# Mutating a minibinder against a Flavobacterium cupin

The target is a cupin from an unclassified Flavobacterium.

Target sequence: MQTVVHTAKLLRNEKEVPKSIAHIIIEIVEYVPHSIARKTIIENENNSLTAVSFDEGEIFCEKTTEYDTYIQVIDGNADLTMGKKDIKLKLGESIIIPENTLFCFIANEPFKVTITIIKNSI

Starting binder: GEAEEIIDVLIRNFEKQLKKKGLENSSEKAIQKIKKQIAKVALKQIEEQAKEQAKEGVDPDKMIFVFNSKGLLVLAYDRDKGVDEDIIETLVNN

Backbone model:
């Protein structure tokens, strides 16, 4: 008998949400215990829009690409660190994180965001 | 670098958790020892995951790191990977 320890903390669904149907934005992703869940809303060569949920207790760190990243809180409150700045984003607030910038989310409570990247051609 | 910035976030989060629990009055030497351990372990984990993912061709700038509230790395992955719910693994078995 083999015990498999599965501690999946990231769930991704890369299928775009259906077009021509109204969506309730906070229902596009659900909270998953001990996990980060991500659903693609729009993805193409030049643009990325995703919905992401964070369960309490996670610290998520990512470096932005060569493009600015727009983040909007759609549920809960998000604690964000960007360089030496600590920023709390409340429901409905948003921020632009510059290109090539390390940022971290700290989930002191569950929250959901949308993350938008618009790629500029060189 | 970026590892140092992540470690700073983990240390500051540890400090906030101590304050929230009313434990900031604990031994200063004990607190500093824990901070050094958080930094040492996190750096090792970040570097090991960056090396492992580089073998698979992952751009280090595309890596995402997830830590628990104790500052231990629980997930490292490529930002650009597809849906893969069945094969996501973590480093929690040590």
């Amino acid at each position: 008998m083999q015990t498999v320890v599965h501690t999946a903390k990231l769930l991704r669904n890369e299928k775009e949400v259906p077009k021509s149907i109204a969506h309730i934005i906070i229902e596009i992703v659900e909270y998953v215990p001990h996990s980060i869940a991500r659903k693609t809303i729009i993805e193409n060569e030049n643009n990325s829009l995703t919905a992401v949920s964070f369960d309490e207790g996670e610290i998520f760190c990512e470096k932005t690409t060569e493009y600015d990243t727009y983040i909007q809180v759609i549920d809960g409150n998000a604690d964000l660190t960007m360089g030496k700045k600590d920023i709390k984003l409340k429901l409905g607030e948003s921020i632009i994180i510059p290109e090539n910038t390390l940022f971290c989310f700290i989930a002191n409570e569950p929250f959901k965001v949308t993350i938008t990247i618009i790629k500029n051609s060189i | 670098g970026e590892a140092e910035e992540i470690i700073d976030v983990l240390i500051r989060n540890f400090e906030k958790q101590l304050k929230k629990k009313g434990l900031e009055n604990s031994s200063e030497k004990a607190i500093q020892k824990i901070k050094k351990q958080i930094a040492k372990v996190a750096l090792k984990q970040i570097e090991e995951q960056a090396k492992e993912q580089a073998k698979e061709g992952v751009d280090p700038d595309k890596m995402i790191f997830v830590f628990n509230s104790k500052g231990l790395l629980v997930l490292a992955y490529d930002r650009d990977k597809g849906v893969d719910e069945d094969i996501i693994e973590t480093l929690v078995n040590n």

All structures and binding outcomes here are computer predictions, and none has been measured.

## Trial 1: F65L

F65L is predicted to diminish binding sharply. In the parent, here the starting design, F65 lies in the binder's first strand and forms a backbone hydrogen bond with target C61. With leucine, the model finds no reliable placement for the binder. Leucine offers the same backbone groups, so that bond does not explain the loss, and the mutation is dropped.

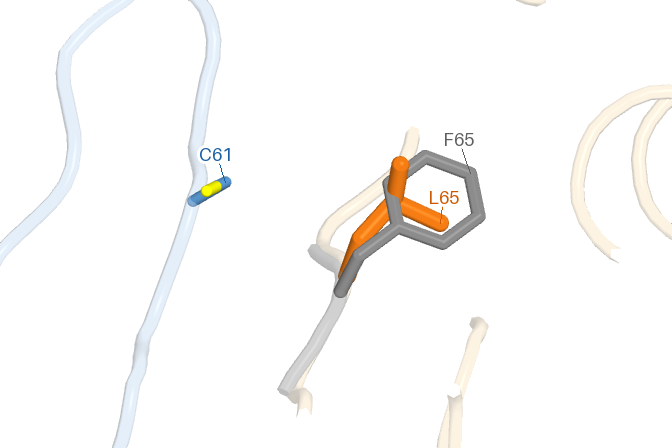
Binder mutation F65L near target C61, with the old side chain in gray, the new one in orange and the target in blue. Here and below, any dashes link polar atoms that lie close in one sampled model; only those that persist from model to model count as bonds in the text.

## Trial 2: Y77H

With Y77H, the binder is more likely to bind, by the model. The tyrosine, in helix 3, rests against target L10 and R12. Histidine keeps only the L10 contact, and binder L75 lets go of target K9. These losses do not account for an improvement, though a smaller ring may fit here more easily. The Y77H design becomes the parent.

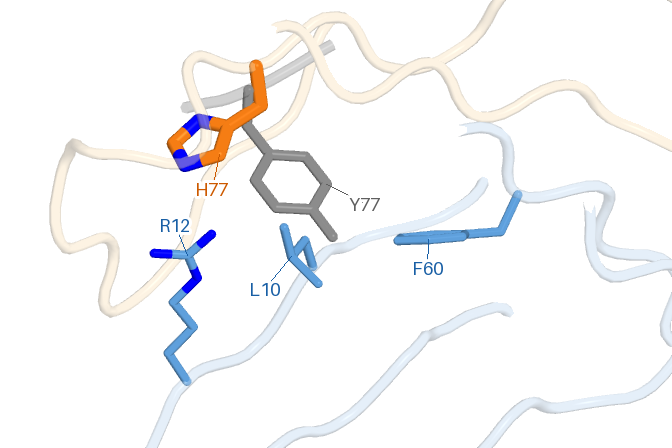
Y77H with target L10, R12 and F60.

## Trial 3: D61E

The calculation is indifferent to D61E. Aspartate and glutamate at this binder loop position both lie against target K63 and form a salt bridge with it. The flexible lysine can presumably meet either length of acid. D61 stays.

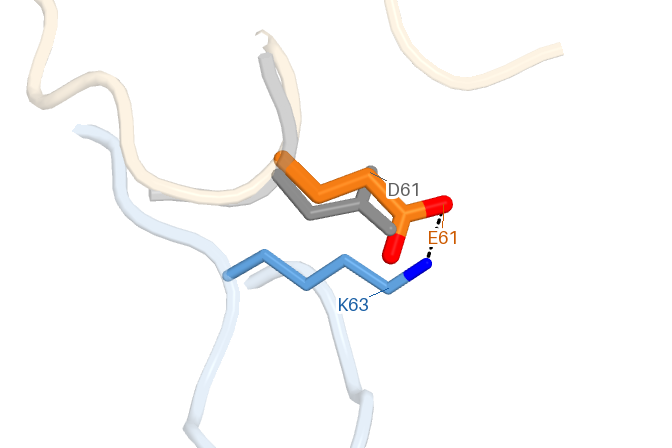
D61E beside target K63.

## Trial 4: L91Y

L91Y leaves predicted binding about where it was. The leucine, in helix 4, touches target V4, whereas tyrosine finds no lasting partner. Binder I87 meanwhile gains a contact with target T7, so one may offset the other. The parent is retained.

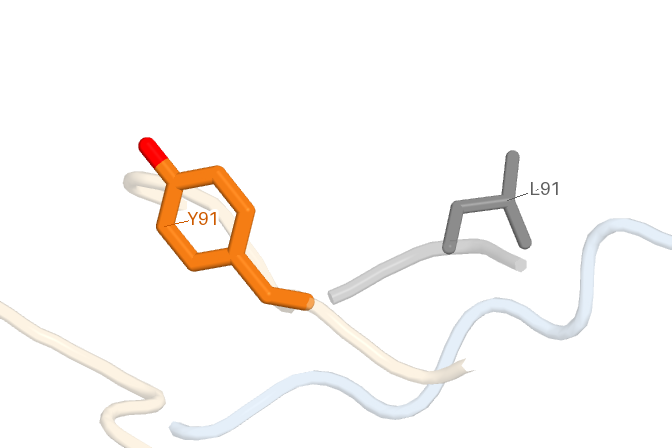
L91Y, with the old binder laid onto the new pose and no target residue near enough to draw.

## Trial 5: H77W

The calculation strongly disfavors H77W. Tryptophan preserves the histidine's contact with target L10 and also reaches target F60. Although the added aromatic contact looks attractive, the largest of the three rings tried here fares worst and the smallest best, which suggests limited room. H77 remains.

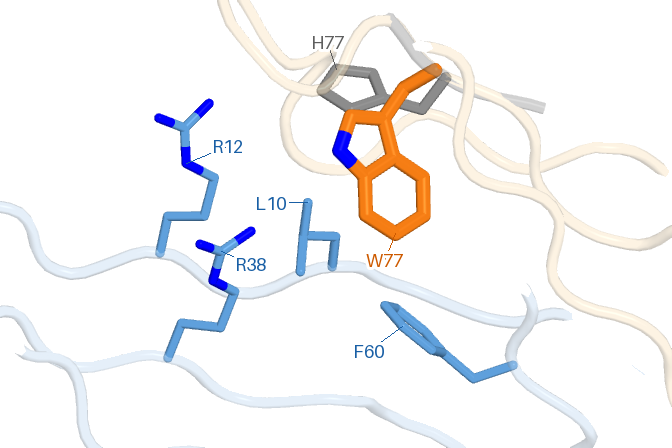
H77W among target L10, R12, R38 and F60.

## Trial 6: V83F

With V83F, the design is about as likely to bind as the parent, by the model. The valine sits in a binder loop against target R12, while phenylalanine leans on target L10 and L11. A ring suits leucine surfaces, but here it seems merely to trade one resting place for another. It is not adopted.

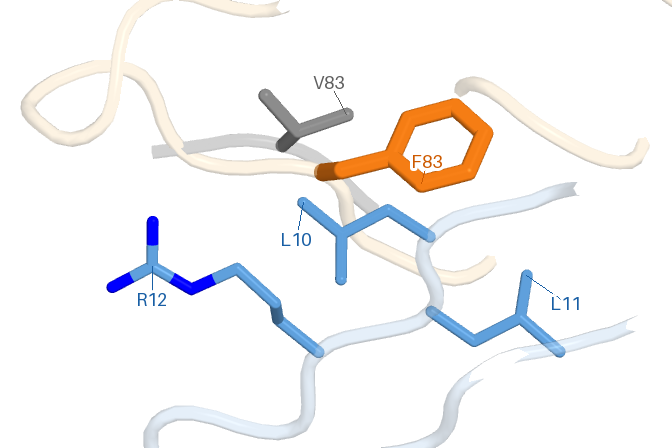
V83F with target L10, L11 and R12.

## Trial 7: I6M/N13L

Together, I6M and N13L make the design far less likely to bind, by the model. Both are in helix 1, where the parent's I6 nestles against target C61 and L102, and its N13 against target I59. The variant has no dependable pose. Methionine gives up isoleucine's branched shape and leucine removes a polar amide, but the pair cannot show which change matters. Both are discarded.

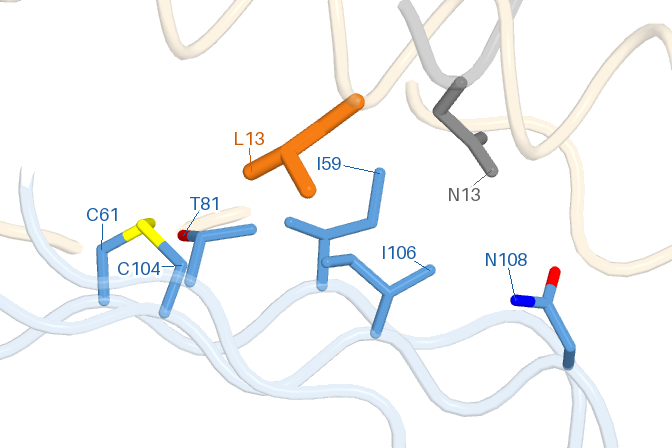
N13L, with the variant laid onto the earlier design's pose, near target I59, C61, T81, C104, I106 and N108.

## Trial 8: I6W

I6W is strongly disfavored by the calculation. The isoleucine's fit against target C61 and L102 gives way to a complex that the model cannot place with confidence. Tryptophan is also hydrophobic, so its bulk and shape are the likelier problem. I6 is kept.

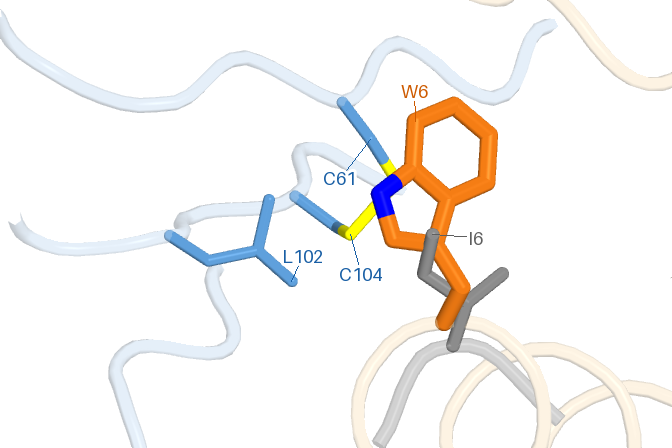
I6W with target C61, L102 and C104.

## Trial 9: E2D/V66T

The E2D/V66T pair is predicted to diminish binding. In helix 1, aspartate retains the glutamate's salt bridge with target K63 and its contacts with K63 and L102. In the strand, V66 rests on target I36, whereas threonine only grazes target I36, E58, I59 and F60. Looser packing there is a possible cause, but neither mutation is tested alone. The parent stands.

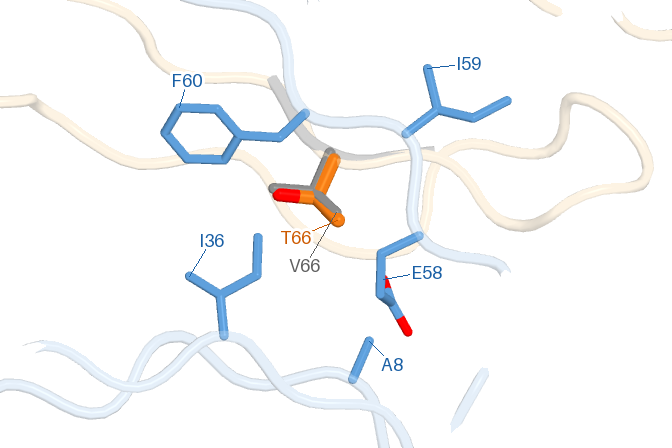
V66T with target A8, I36, E58, I59 and F60.

## Trial 10: R79Q

R79Q leaves the binder less likely to bind, by the model. The arginine, in helix 3, forms a salt bridge with target E62, a hydrogen bond from its own backbone to target R12, and another to the backbone of target K63. Glutamine preserves the hydrogen bonds and still touches E62, but has no charge to pair with it. The missing salt bridge is the likely cost, and R79 stays.

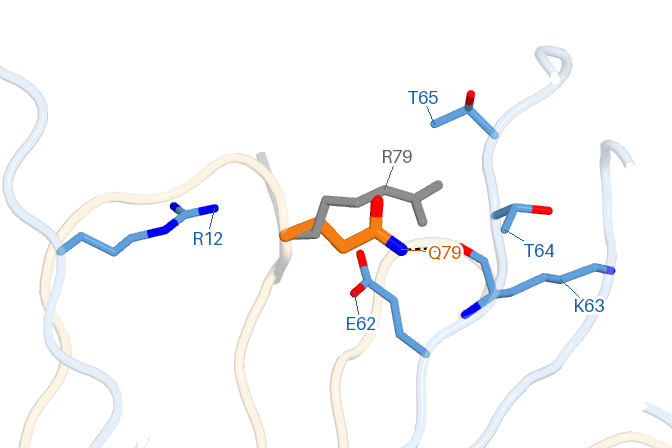
R79Q with target R12, E62, K63, T64 and T65.

## Trial 11: E5N

Predicted binding hardly changes with E5N. The glutamate in helix 1 lies against target L102, which the shorter asparagine only brushes. Neither that contact nor the charge appears to contribute much. The mutation is not carried forward.

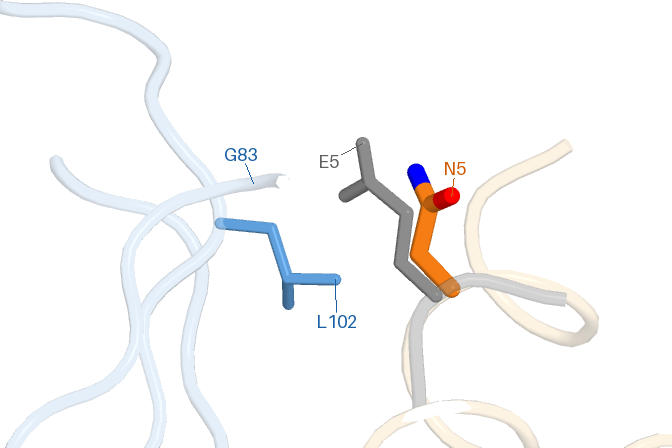
E5N near target G83 and L102.

## Trial 12: I87F

The calculation neither favors nor disfavors I87F. The isoleucine in helix 4 touches target K9, and phenylalanine makes no persistent contact. As at position 91, a helix 4 contact can apparently be given up at little cost. The parent is unchanged.

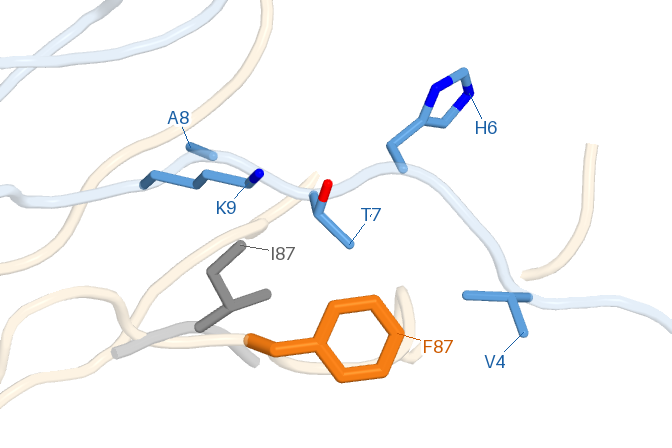
I87F near target V4, H6, T7, A8 and K9.

## Trial 13: I64A/L75K

A steep fall in binding is predicted for I64A/L75K. At loop position 64, alanine still meets target F60 and E62, but offers less surface than isoleucine. In helix 3, L75 lies on target L10, while lysine merely skims target A8. Binder R79 also loses its salt bridge with target E62, though it now packs against E62 and T65. Reduced hydrophobic packing and the broken ion pair could both contribute, and the two mutations cannot be separated. Neither is kept.

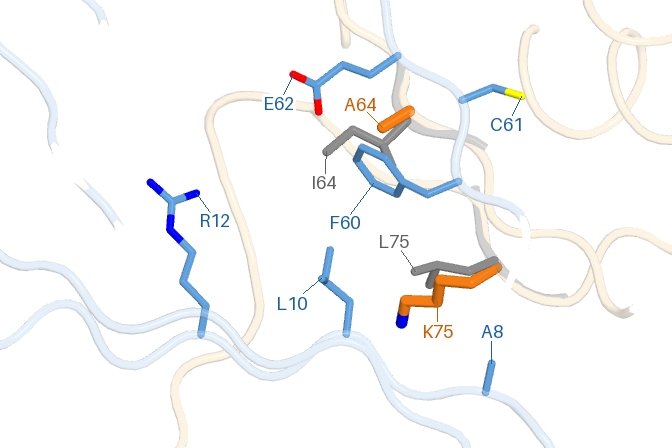
I64A/L75K with target A8, L10, R12, F60, C61 and E62.

## Trial 14: E85Y

E85Y makes no appreciable difference to predicted binding. The glutamate in helix 4 only just reaches target L10 and L11, and tyrosine is similarly tentative with those residues and target R12. The ring seems too peripheral to bury useful surface. E85 is retained.

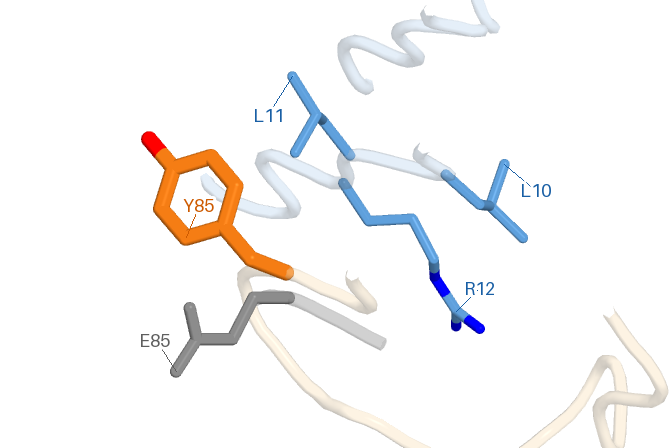
E85Y near target L10, L11 and R12.

## Trial 15: E89L

By the model, E89L is no more or less likely to bind than the parent. The pose shifts, and this helix 4 position exchanges glancing contacts with target V5 and H6 for equally light ones with target E30 and V32. Leucine apparently finds no pocket to fill, and it is set aside.

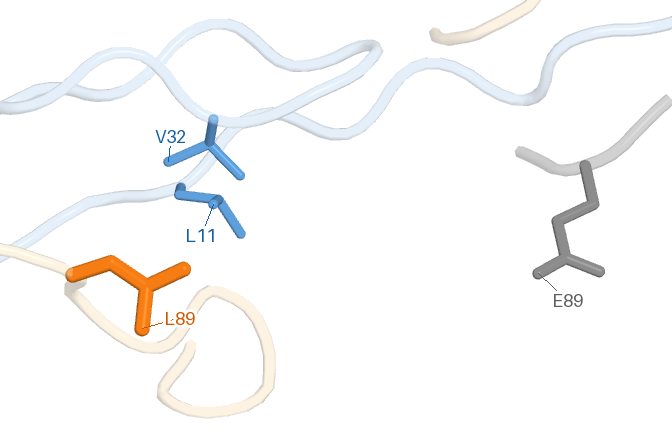
E89L, with the old binder laid onto the new pose, near target L11 and V32.

## Trial 16: F65L/V66T

The calculation favors F65L/V66T. L65 keeps the strand's backbone hydrogen bond with target C61. Like the valine, T66 rests on target I36, but it also touches target A8 and hydrogen-bonds to its backbone, as a valine side chain cannot.

The pose shifts too. Binder N13 moves from target I59 to I106, binder F67 settles onto I59, and binder I64 gains target L10. Binder E2 and D61 no longer pack against target K63.

Each mutation has appeared in a disfavored design, F65L alone before Y77H was adopted, and V66T with E2D. Their effects therefore seem to depend on the surrounding residues, perhaps through the altered pose, and neither can take the credit alone. The pair enters the parent.

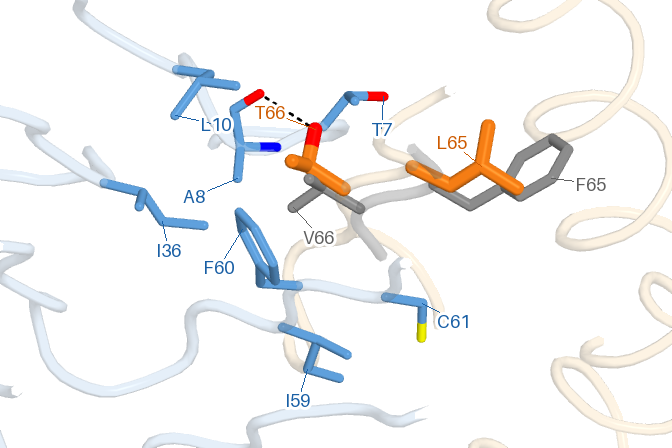
F65L/V66T with target T7, A8, L10, I36, I59, F60 and C61.

## Trial 17: G71E

G71E is predicted to boost binding. The glycine in helix 3 scarcely meets target V4, V5 and H6. Glutamate lays its side chain against V5 and hydrogen-bonds to target T7. Elsewhere, binder V74 gains target V5, binder E2 gains target L102, and binder E85 hydrogen-bonds to the backbone of target M1.

In exchange, binder N68 releases target V5 and T7, and binder T66 loses its hydrogen bond to target A8. A better hold on the target's N-terminal segment plausibly outweighs these losses, and glutamate may also steady the helix better than glycine. This design becomes the parent.

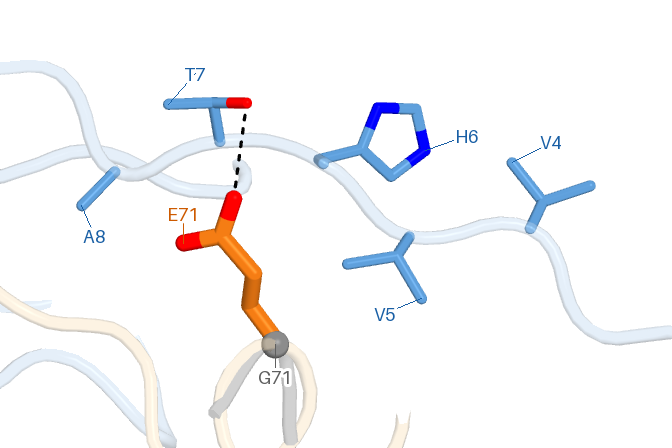
G71E with target V4, V5, H6, T7 and A8.

## Trial 18: E2D/L65Q

E2D/L65Q leaves predicted binding essentially level. Aspartate maintains the salt bridge with target K63 but loses the glutamate's contact with target L102. Glutamine maintains the backbone bond with target C61, and binder E85 stops packing against target M1. In this setting, position 65 appears to work through its backbone and to tolerate a polar side chain. The parent is retained.

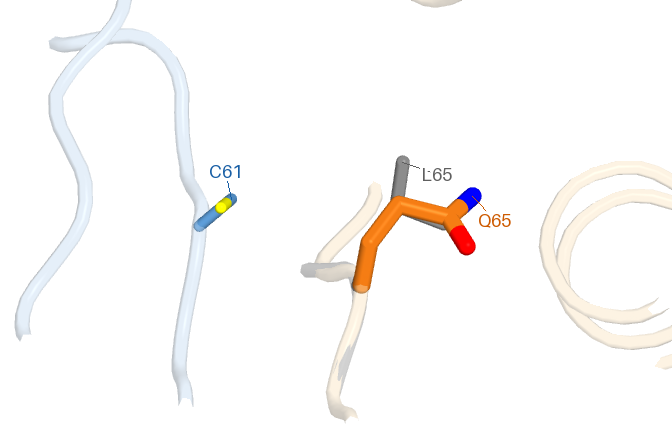
L65Q beside target C61.

## The resulting design

The best design is that of trial 17, carrying F65L, V66T, G71E and Y77H. By the model, it is far more likely to bind than the starting design, and its interface is predicted with confidence.

Final binder: GEAEEIIDVLIRNFEKQLKKKGLENSSEKAIQKIKKQIAKVALKQIEEQAKEQAKEGVDPDKMILTFNSKELLVLAHDRDKGVDEDIIETLVNN

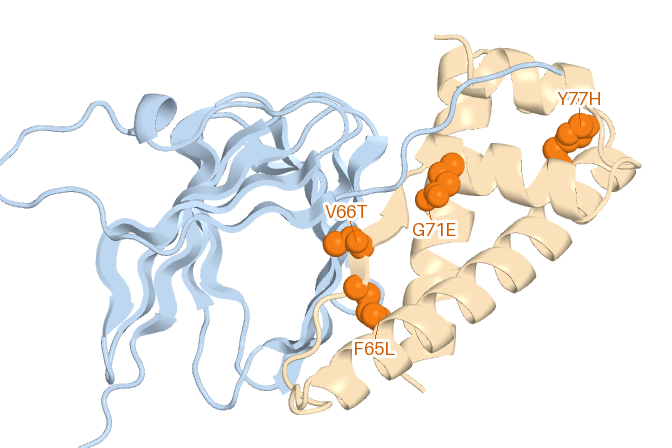
The whole final complex, with the target in pale blue, the binder in pale orange and the side chains that differ from the start as orange spheres.

## What the target wants from a binder

The predictions favor a binder that pairs its backbone with target G57, I59 and C61, here through S69, F67 and L65. Side chains along this strand are best judged in combination, as L65 with T66 shows.

Beside the strand, helix 1 supplies aliphatic packing, with I6 on target C61 and L102, V9 on target T81, C104 and I106, and L10 on target I59. Of these binder positions, only 6 was varied, and isoleucine is preferred. Binder E2 pairs with target K63, where either acid makes the bridge, and the untested binder residues R12 and K16 pair with target D86.

At the target's N-terminal segment, the calculation favors glutamate over glycine at binder position 71, reaching target V5 and T7, with binder V74 packing alongside. Position 77, which ends up against target M1, does best with the compact histidine. Arginine is favored over glutamine at 79, although its salt bridge with target E62 is not among the final contacts.

The predictions argue against tryptophan at binder positions 6 and 77, and against the pairs I6M/N13L and I64A/L75K. The aromatic or hydrophobic replacements tried at 83, 85, 87, 89 and 91 bring no predicted gain.